# Substitutions in a minibinder against RelE

The target is the bacterial addiction module toxin RelE.

Target sequence: MEFKILLGEPDVSNYWSALDKKYDAGTLAGKEKSLFKKILKASNLLATNPRSKSLSTHEIKVLSNKYGFKVFQSYLENKVPSAGRMFWAYGPDKEQITILAIEPHPDMKTKAYARVKLSKFAASKKKK

Starting binder sequence: NLSKQERFQLRLNKFFIRELAKQFRKEGGEKYRSGPLLVEAVVKKHLKNNPEYSKEEITKLIYEVLKEMKEAGELN

A model of the two together, with the target as the first chain:
Amino acid sequence: MEFKILLGEPDVSNYWSALDKKYDAGTLAGKEKSLFKKILKASNLLATNPRSKSLSTHEIKVLSNKYGFKVFQSYLENKVPSAGRMFWAYGPDKEQITILAIEPHPDMKTKAYARVKLSKFAASKKKK
Amino acid sequence: NLSKQERFQLRLNKFFIRELAKQFRKEGGEKYRSGPLLVEAVVKKHLKNNPEYSKEEITKLIYEVLKEMKEAGELN
Repeated sequence: MEFKILLGEPDVSNYWSALDKKYDAGTLAGKEKSLFKKILKASNLLATNPRSKSLSTHEIKVLSNKYGFKVFQSYLENKVPSAGRMFWAYGPDKEQITILAIEPHPDMKTKAYARVKLSKFAASKKKK
Repeated sequence: NLSKQERFQLRLNKFFIRELAKQFRKEGGEKYRSGPLLVEAVVKKHLKNNPEYSKEEITKLIYEVLKEMKEAGELN
């Protein structure tokens, strides 16, 4: 793995934790189970190569300008208008990527960017 | 006990191990159907890709994943 994948706090980590608890309890089903697997698959690809063609990664300039650091989008599945998306950035430390938002069912790609609210970077225990 | 970030890492590692095991079994056939050779191959590949883990931690995790796969009918 070239990158460690972190979940943005608190919203992304809470979102994931809710799915993960259902998975452990054996109650995760249907679209939520599919989404759980897609997030894991896309995160594994992101950790291995963020520029993998299957992720269709590209910078979202509107979000980058708003937040003051480069924000990228990757797809959770094959690129179609309704495909789920992950928004992420490099960091906070070297060889890290933080997932800052997940949009499982986006309505409109371009106009929806202004409404995307990013989580915060997780604190690093190994800061030097 | 595990933080949310640590649980995510565990799931990501289990997903990776599961995909590796499937690939080795598909490509290696009878050699990797079950047992120590499959475990050894997955450990070697996983350590190369995840140097932050100890061999002991990875081996324990691989056996857990293989047990789960067997119970789910994904192994012979």

All structures and binding changes described here are computational predictions, not experimental observations.

## The target-facing side of helix 1

The first variant carries F8->P + F15->P in binder helix 1. In the starting design, F8 rests against target I5, L7 and W16, and F15 against target L40, K41 and N44. Predicted affinity falls sharply, and the start remains the working design. No reliable bound arrangement emerges. Proline lacks a backbone amide hydrogen, so the pair probably disrupts the helix as well as removing aromatic surface.

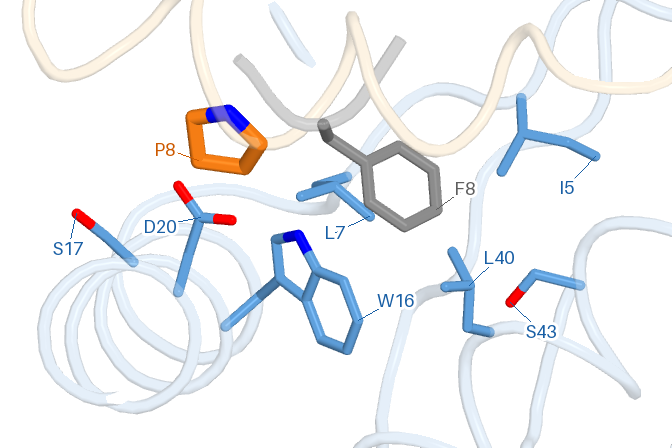
F8->P is shown near target I5, L7 and W16, with the old side chain gray, the new one orange and target residues blue. Only one of the repeated predictions is pictured each time, with dashes for its possible hydrogen bonds; the text counts only contacts that most of the models share.

R7->E + F8->H replaces an arginine that forms salt bridges with target D20 and D24, and the ring lying on target I5, L7 and W16. Predicted affinity is about the same, and neither substitution is kept. Binder H8 preserves the ring's contacts, whereas E7 brings negative charge close to target D20. Binder N49 also loses its backbone hydrogen bond to target M1. The contacts do not explain why these changes are tolerated.

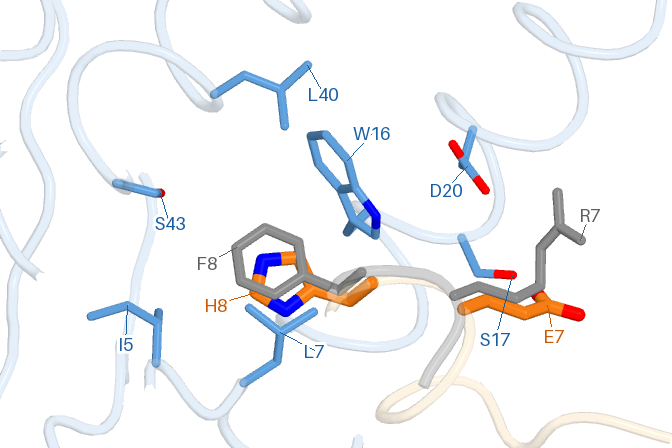
R7->E + F8->H is shown with target I5, L7, W16 and D20.

## Helix 2 and the surface around target N44

In L12->F + N49->S, the original leucine contacts target I5, L40, S43 and N44, while the asparagine in helix 2 shares a backbone hydrogen bond with target M1. The modelled interaction hardly changes, and the working design stands. Binder F12 trades target I5 for M1, which S49 only grazes, so contacts seem to be rearranged with little net gain.

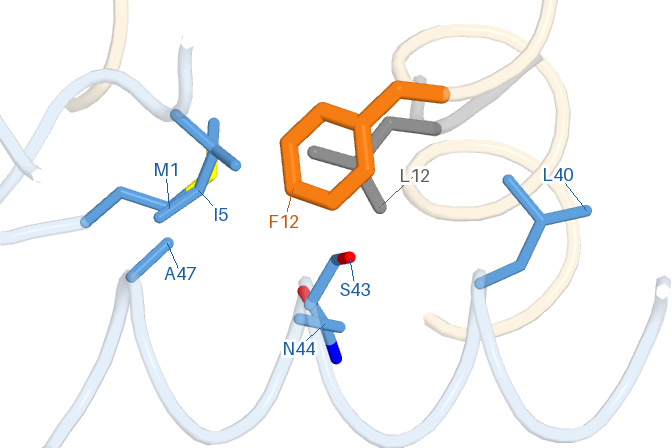
L12->F is shown among target M1, I5, L40, S43 and N44.

N49->R alone alters the same asparagine, whose backbone pairs with that of target M1. Predicted affinity rises, and R49 enters the working design. The arginine lies against target E2, forms a salt bridge with it, and hydrogen bonds to target N44 and T48. Its length and positive charge probably let it engage polar groups beyond the reach of asparagine or serine.

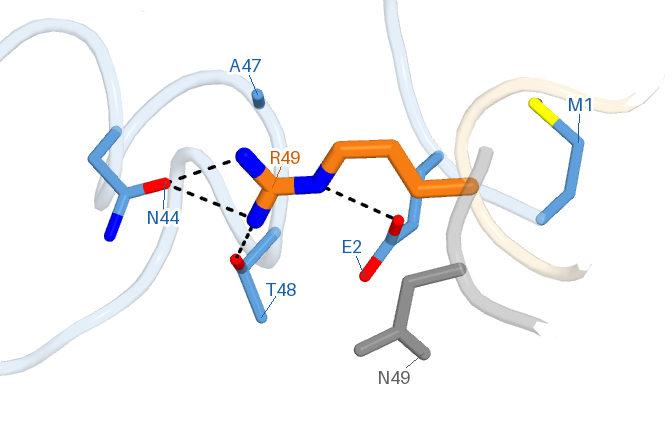
N49->R is shown with target M1, E2, N44 and T48.

F15->Y adds a hydroxyl to the binder ring that covers target L40, K41 and N44. Predicted affinity holds steady, so F15 stays. Tyrosine touches the same residues, suggesting that the shared ring supplies the useful surface. A salt bridge also appears between binder E6 and target K125, without evident benefit.

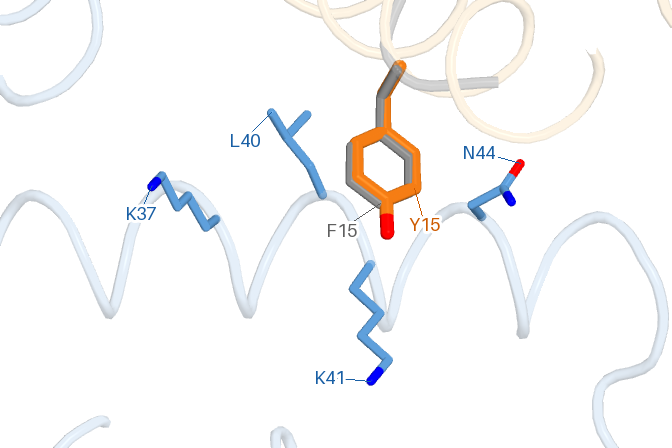
F15->Y is shown beside target K37, L40, K41 and N44.

E6->Q + F15->Y combines that change over target L40, K41 and N44 with neutralization of a glutamate that has no persistent target partner. Binding is again predicted to be similar, and the pair is set aside. Binder Q6 finds no stable contact and Y15 retains those of phenylalanine, consistent with either ring serving here.

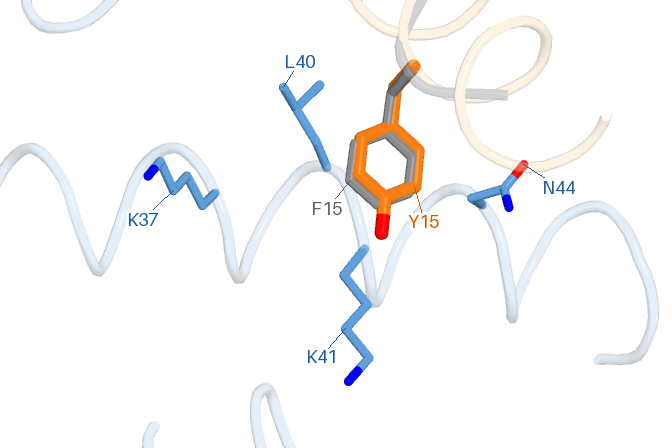
F15->Y is shown against target L40, K41 and N44.

## The center of helix 1 and its polar flanks

R11->E + L12->F alters neighboring helix 1 residues. Binder R11 lies along target W16, Y23 and L40 and forms salt bridges with D20 and D24, while binder L12 touches target I5, L40, S43 and N44. Predicted affinity is little changed, and neither is adopted. E11 keeps the packing but puts like charge near target D20. F12 exchanges target L40 for A47 and adds a backbone hydrogen bond to N44. Those contacts, with new ones from binder R7 and R49, may offset the lost salt bridges.

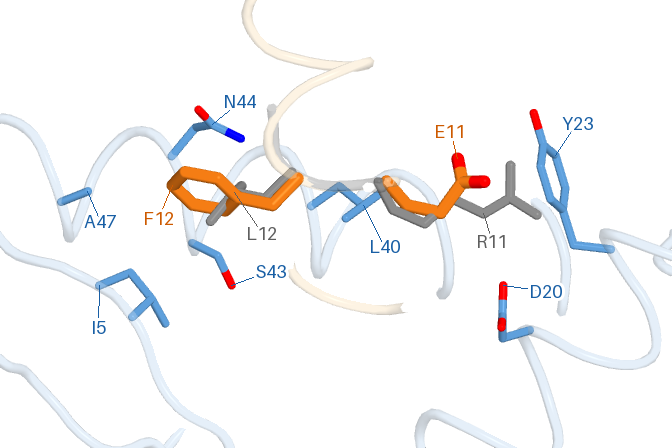
R11->E + L12->F is shown with target D20, Y23, N44 and A47.

F8->V + R49->K removes the ring on target I5, L7 and W16 and the arginine engaging target E2, N44 and T48. The modelled interaction is about as strong as before, and the working design is retained. The binder shifts: V8 loses target I5, K49 only brushes target M1 and T48, and binder K4 gives up a hydrogen bond to target N14 while gaining a salt bridge to E9. The rearrangement may compensate, but it obscures each substitution's effect.

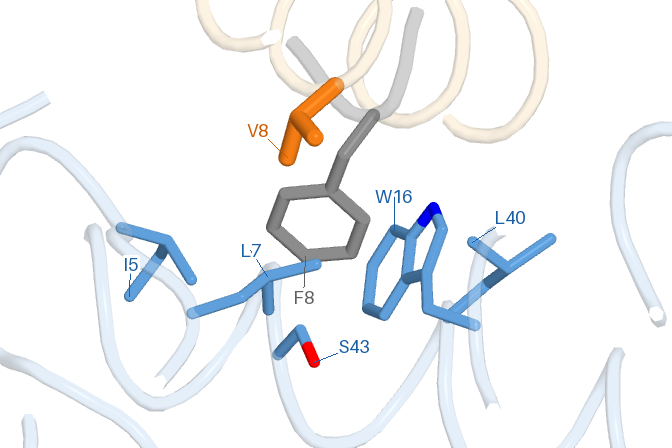
F8->V is shown near target I5, L7 and W16.

L12->F + R49->N enlarges the leucine on target I5, L40, S43 and N44 and replaces the arginine bound to target E2, N44 and T48. Predicted affinity decreases, so the variant is dropped. Binder F12 touches target M1, S43 and N44, and N49 hydrogen bonds to the M1 backbone. Loss of arginine is the likely cause, given its earlier effect in isolation.

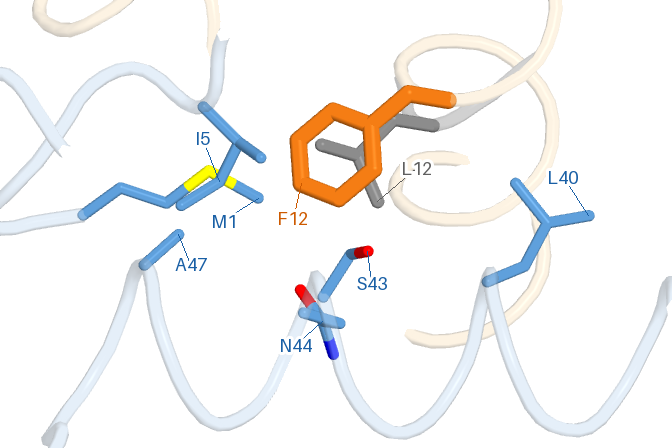
L12->F is shown with target M1, S43, N44 and A47.

S3->V + R49->N changes a binder loop serine with no lasting target contact, together with the arginine at target E2, N44 and T48. The modelled interaction gets weaker, and R49 stays. Binder V3 remains unengaged, N49 returns to target M1, and binder L12 loses target L40. The reversion shared with the previous variant again points to position 49.

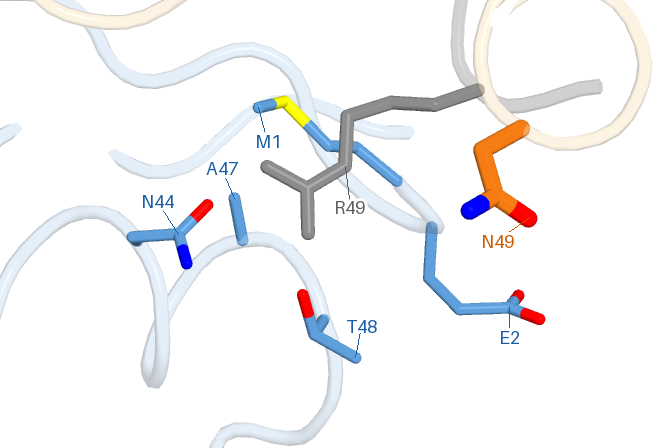
R49->N is shown beside target M1, E2, N44 and T48.

F8->Y + E57->Y modifies the ring on target I5, L7 and W16 and a helix 3 glutamate without a steady partner. No clear change in binding is predicted, and neither is carried forward. Binder Y8 keeps the ring contacts and hydrogen bonds to target S43, while Y57 makes no stable contact. The new bond may only repay the cost of removing water from the hydroxyl.

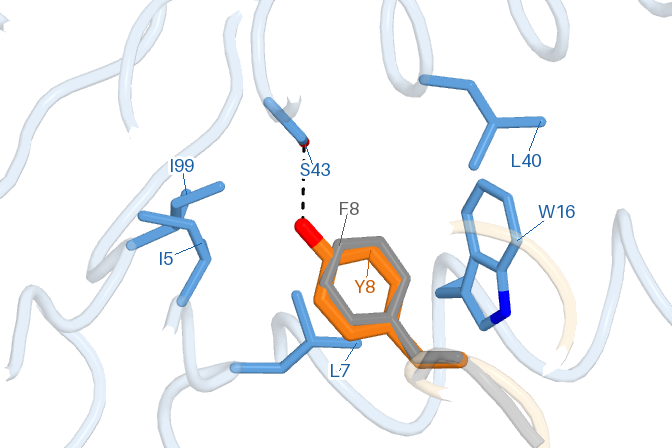
F8->Y is shown among target I5, L7, W16 and S43.

F8->W + L12->F enlarges both the ring on target I5, L7 and W16 and the leucine on target I5, L40, S43 and N44. Predicted affinity increases, and both join R49 in the working design. Binder W8 keeps the old contacts, extends to target I39, L40 and S43, and hydrogen bonds to the I5 backbone. F12 has the same partners as leucine. Fuller occupation of this largely hydrophobic pocket by the indole is a plausible reason, although W8 is not tested alone.

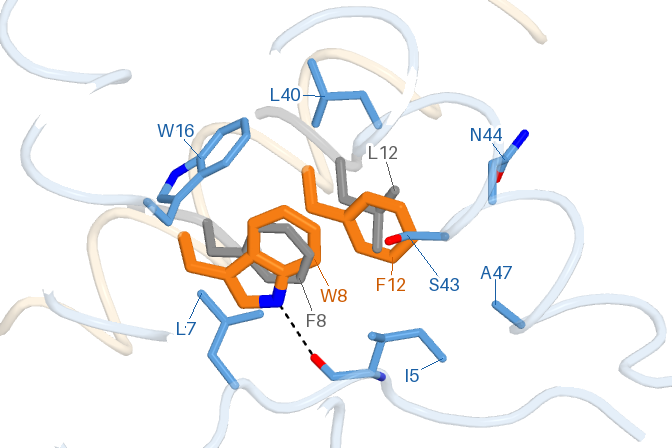
F8->W + L12->F is shown with target I5, L7, W16, L40, S43 and N44.

## The binder loop and the target's N-terminal segment

R11->K + E52->R changes two charged binder residues. R11 contacts target W16, Y23, F36 and L40 and pairs with D20 and D24, while loop residue E52 forms a salt bridge with target K4. The combination is predicted to impair binding and is not kept. K11 retains the salt bridges but loses target Y23 and L40, and R52 now sets positive charge against target K4. Reduced packing, the lost loop salt bridge or both could be responsible.

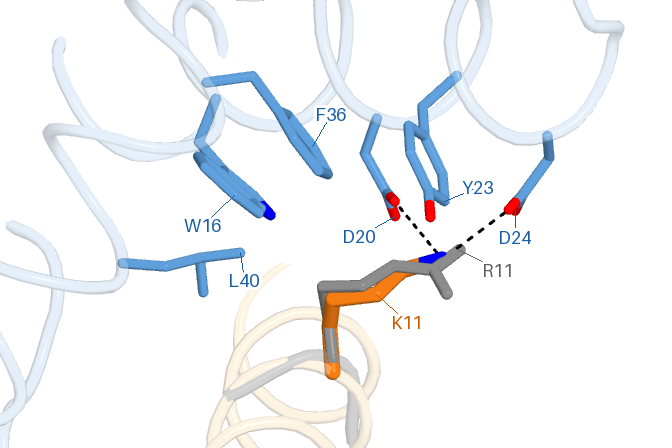
R11->K is shown with target W16, D20, Y23, D24, F36 and L40.

F16->A + N50->F replaces a helix 1 ring that only skims target N44 and a loop asparagine in faint contact with target K4. The modelled interaction gets stronger, and the working design takes both. Binder A16 still skims target N44, and F50 lightly meets target E2, F3 and A47. Elsewhere, binder Q9 gains contact with target K4 and binder F12 with target A47, but R49 loses its salt bridge to target E2 and its hydrogen bond to N44. These mixed changes give no clear explanation for the gain.

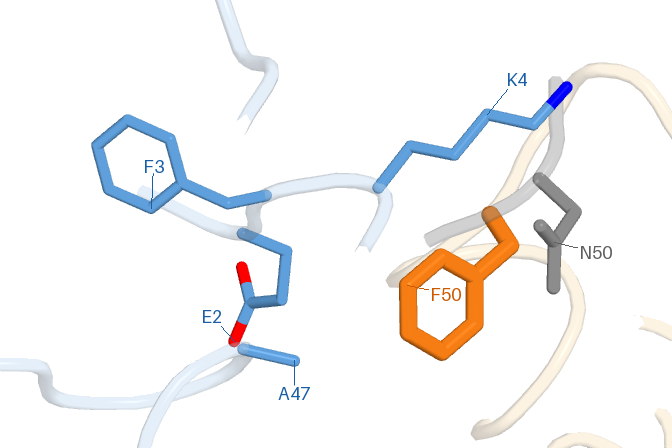
N50->F is shown near target E2, F3, K4 and A47.

## Contacts along the target helices

E6->D + F15->I shortens a binder glutamate with no regular partner and replaces the ring spanning target L40, K41 and N44. Predicted affinity falls, leaving the working design as it is. Binder D6 stays unengaged, and I15 reaches only target L40. The smaller, branched side chain probably covers this surface less well than either aromatic ring, though an effect of D6 cannot be excluded.

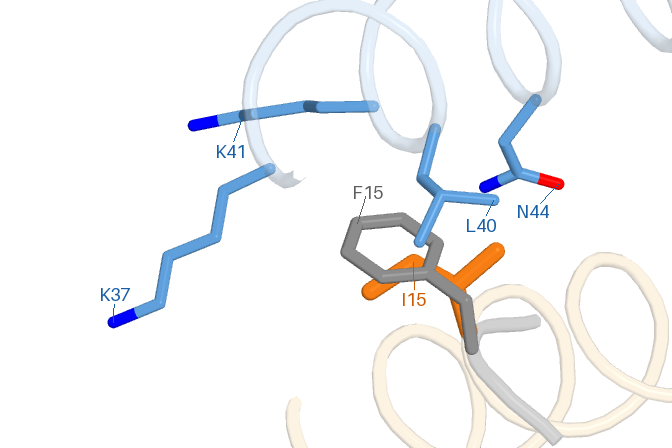
F15->I is shown beside target K37, L40, K41 and N44.

R7->K + R49->A replaces the arginine paired with target D20 and D24 and the one resting on target E2. A large decrease in predicted affinity follows, and both arginines are retained. Binder K7 scarcely reaches target D20, A49 contacts target M1 instead of E2, and binder F12 loses target I5 and A47. Losses at several separate sites probably add up.

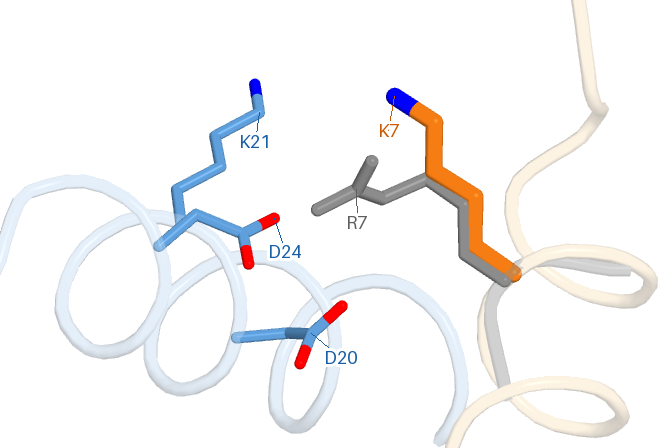
R7->K is shown with target D20, K21 and D24.

R7->Q + F12->L changes the same partner of target D20 and D24, along with the ring on target I5, S43, N44 and A47. The modelled interaction gets much weaker, and the variant is discarded. Binder Q7 makes only marginal contact with target D20, while L12 touches target L40 in place of A47. Lost salt bridges and a smaller side chain beside binder W8 may both matter. Because R7->E is tolerated in an earlier background, charge at position 7 is unlikely to be the whole explanation.

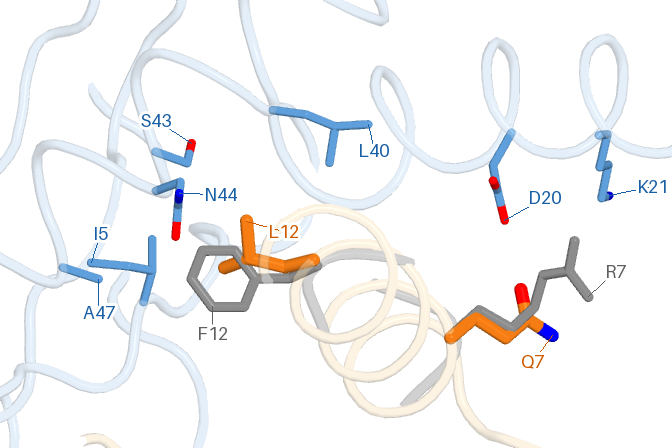
R7->Q + F12->L is shown with target I5, D20, L40, N44 and A47.

## The interface as a whole

The best design overall carries F8->W + L12->F + F16->A + N49->R + N50->F. Its predicted affinity is far above that of the start, and its interface is modelled with confidence.

Final binder sequence: NLSKQERWQLRFNKFAIRELAKQFRKEGGEKYRSGPLLVEAVVKKHLKRFPEYSKEEITKLIYEVLKEMKEAGELN

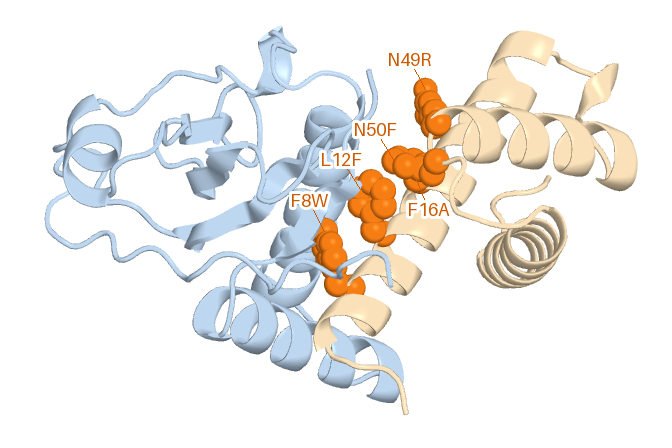
The final complex is shown with the target pale blue, the binder pale orange and side chains that differ from the start as orange spheres.

The predictions favor an intact helix 1 with aromatic residues at binder positions 8, 12 and 15. W8 and F12 are favored as a pair, with tryptophan in the pocket around target I5, L7, W16 and I39 and phenylalanine beside target S43, N44 and A47. Position 15 accepts phenylalanine or tyrosine over target L40, K41 and N44.

Around this core, the clearest preference is for arginine over asparagine at binder position 49, near target E2. Binder R7 and R11 complement target D20 and D24, with R11 also supplying packing, although each tolerates charge reversal in one paired variant. Binder K4, Q5 and Q9 provide hydrogen bonds but are never varied, and A16 with F50 is favored for reasons that remain unclear.

The predictions argue against prolines in helix 1 and against returning position 49 to asparagine. They also disfavor, as pairs, R11->K + E52->R, E6->D + F15->I, and replacing R7 while shrinking the side chain at binder position 12 or 49.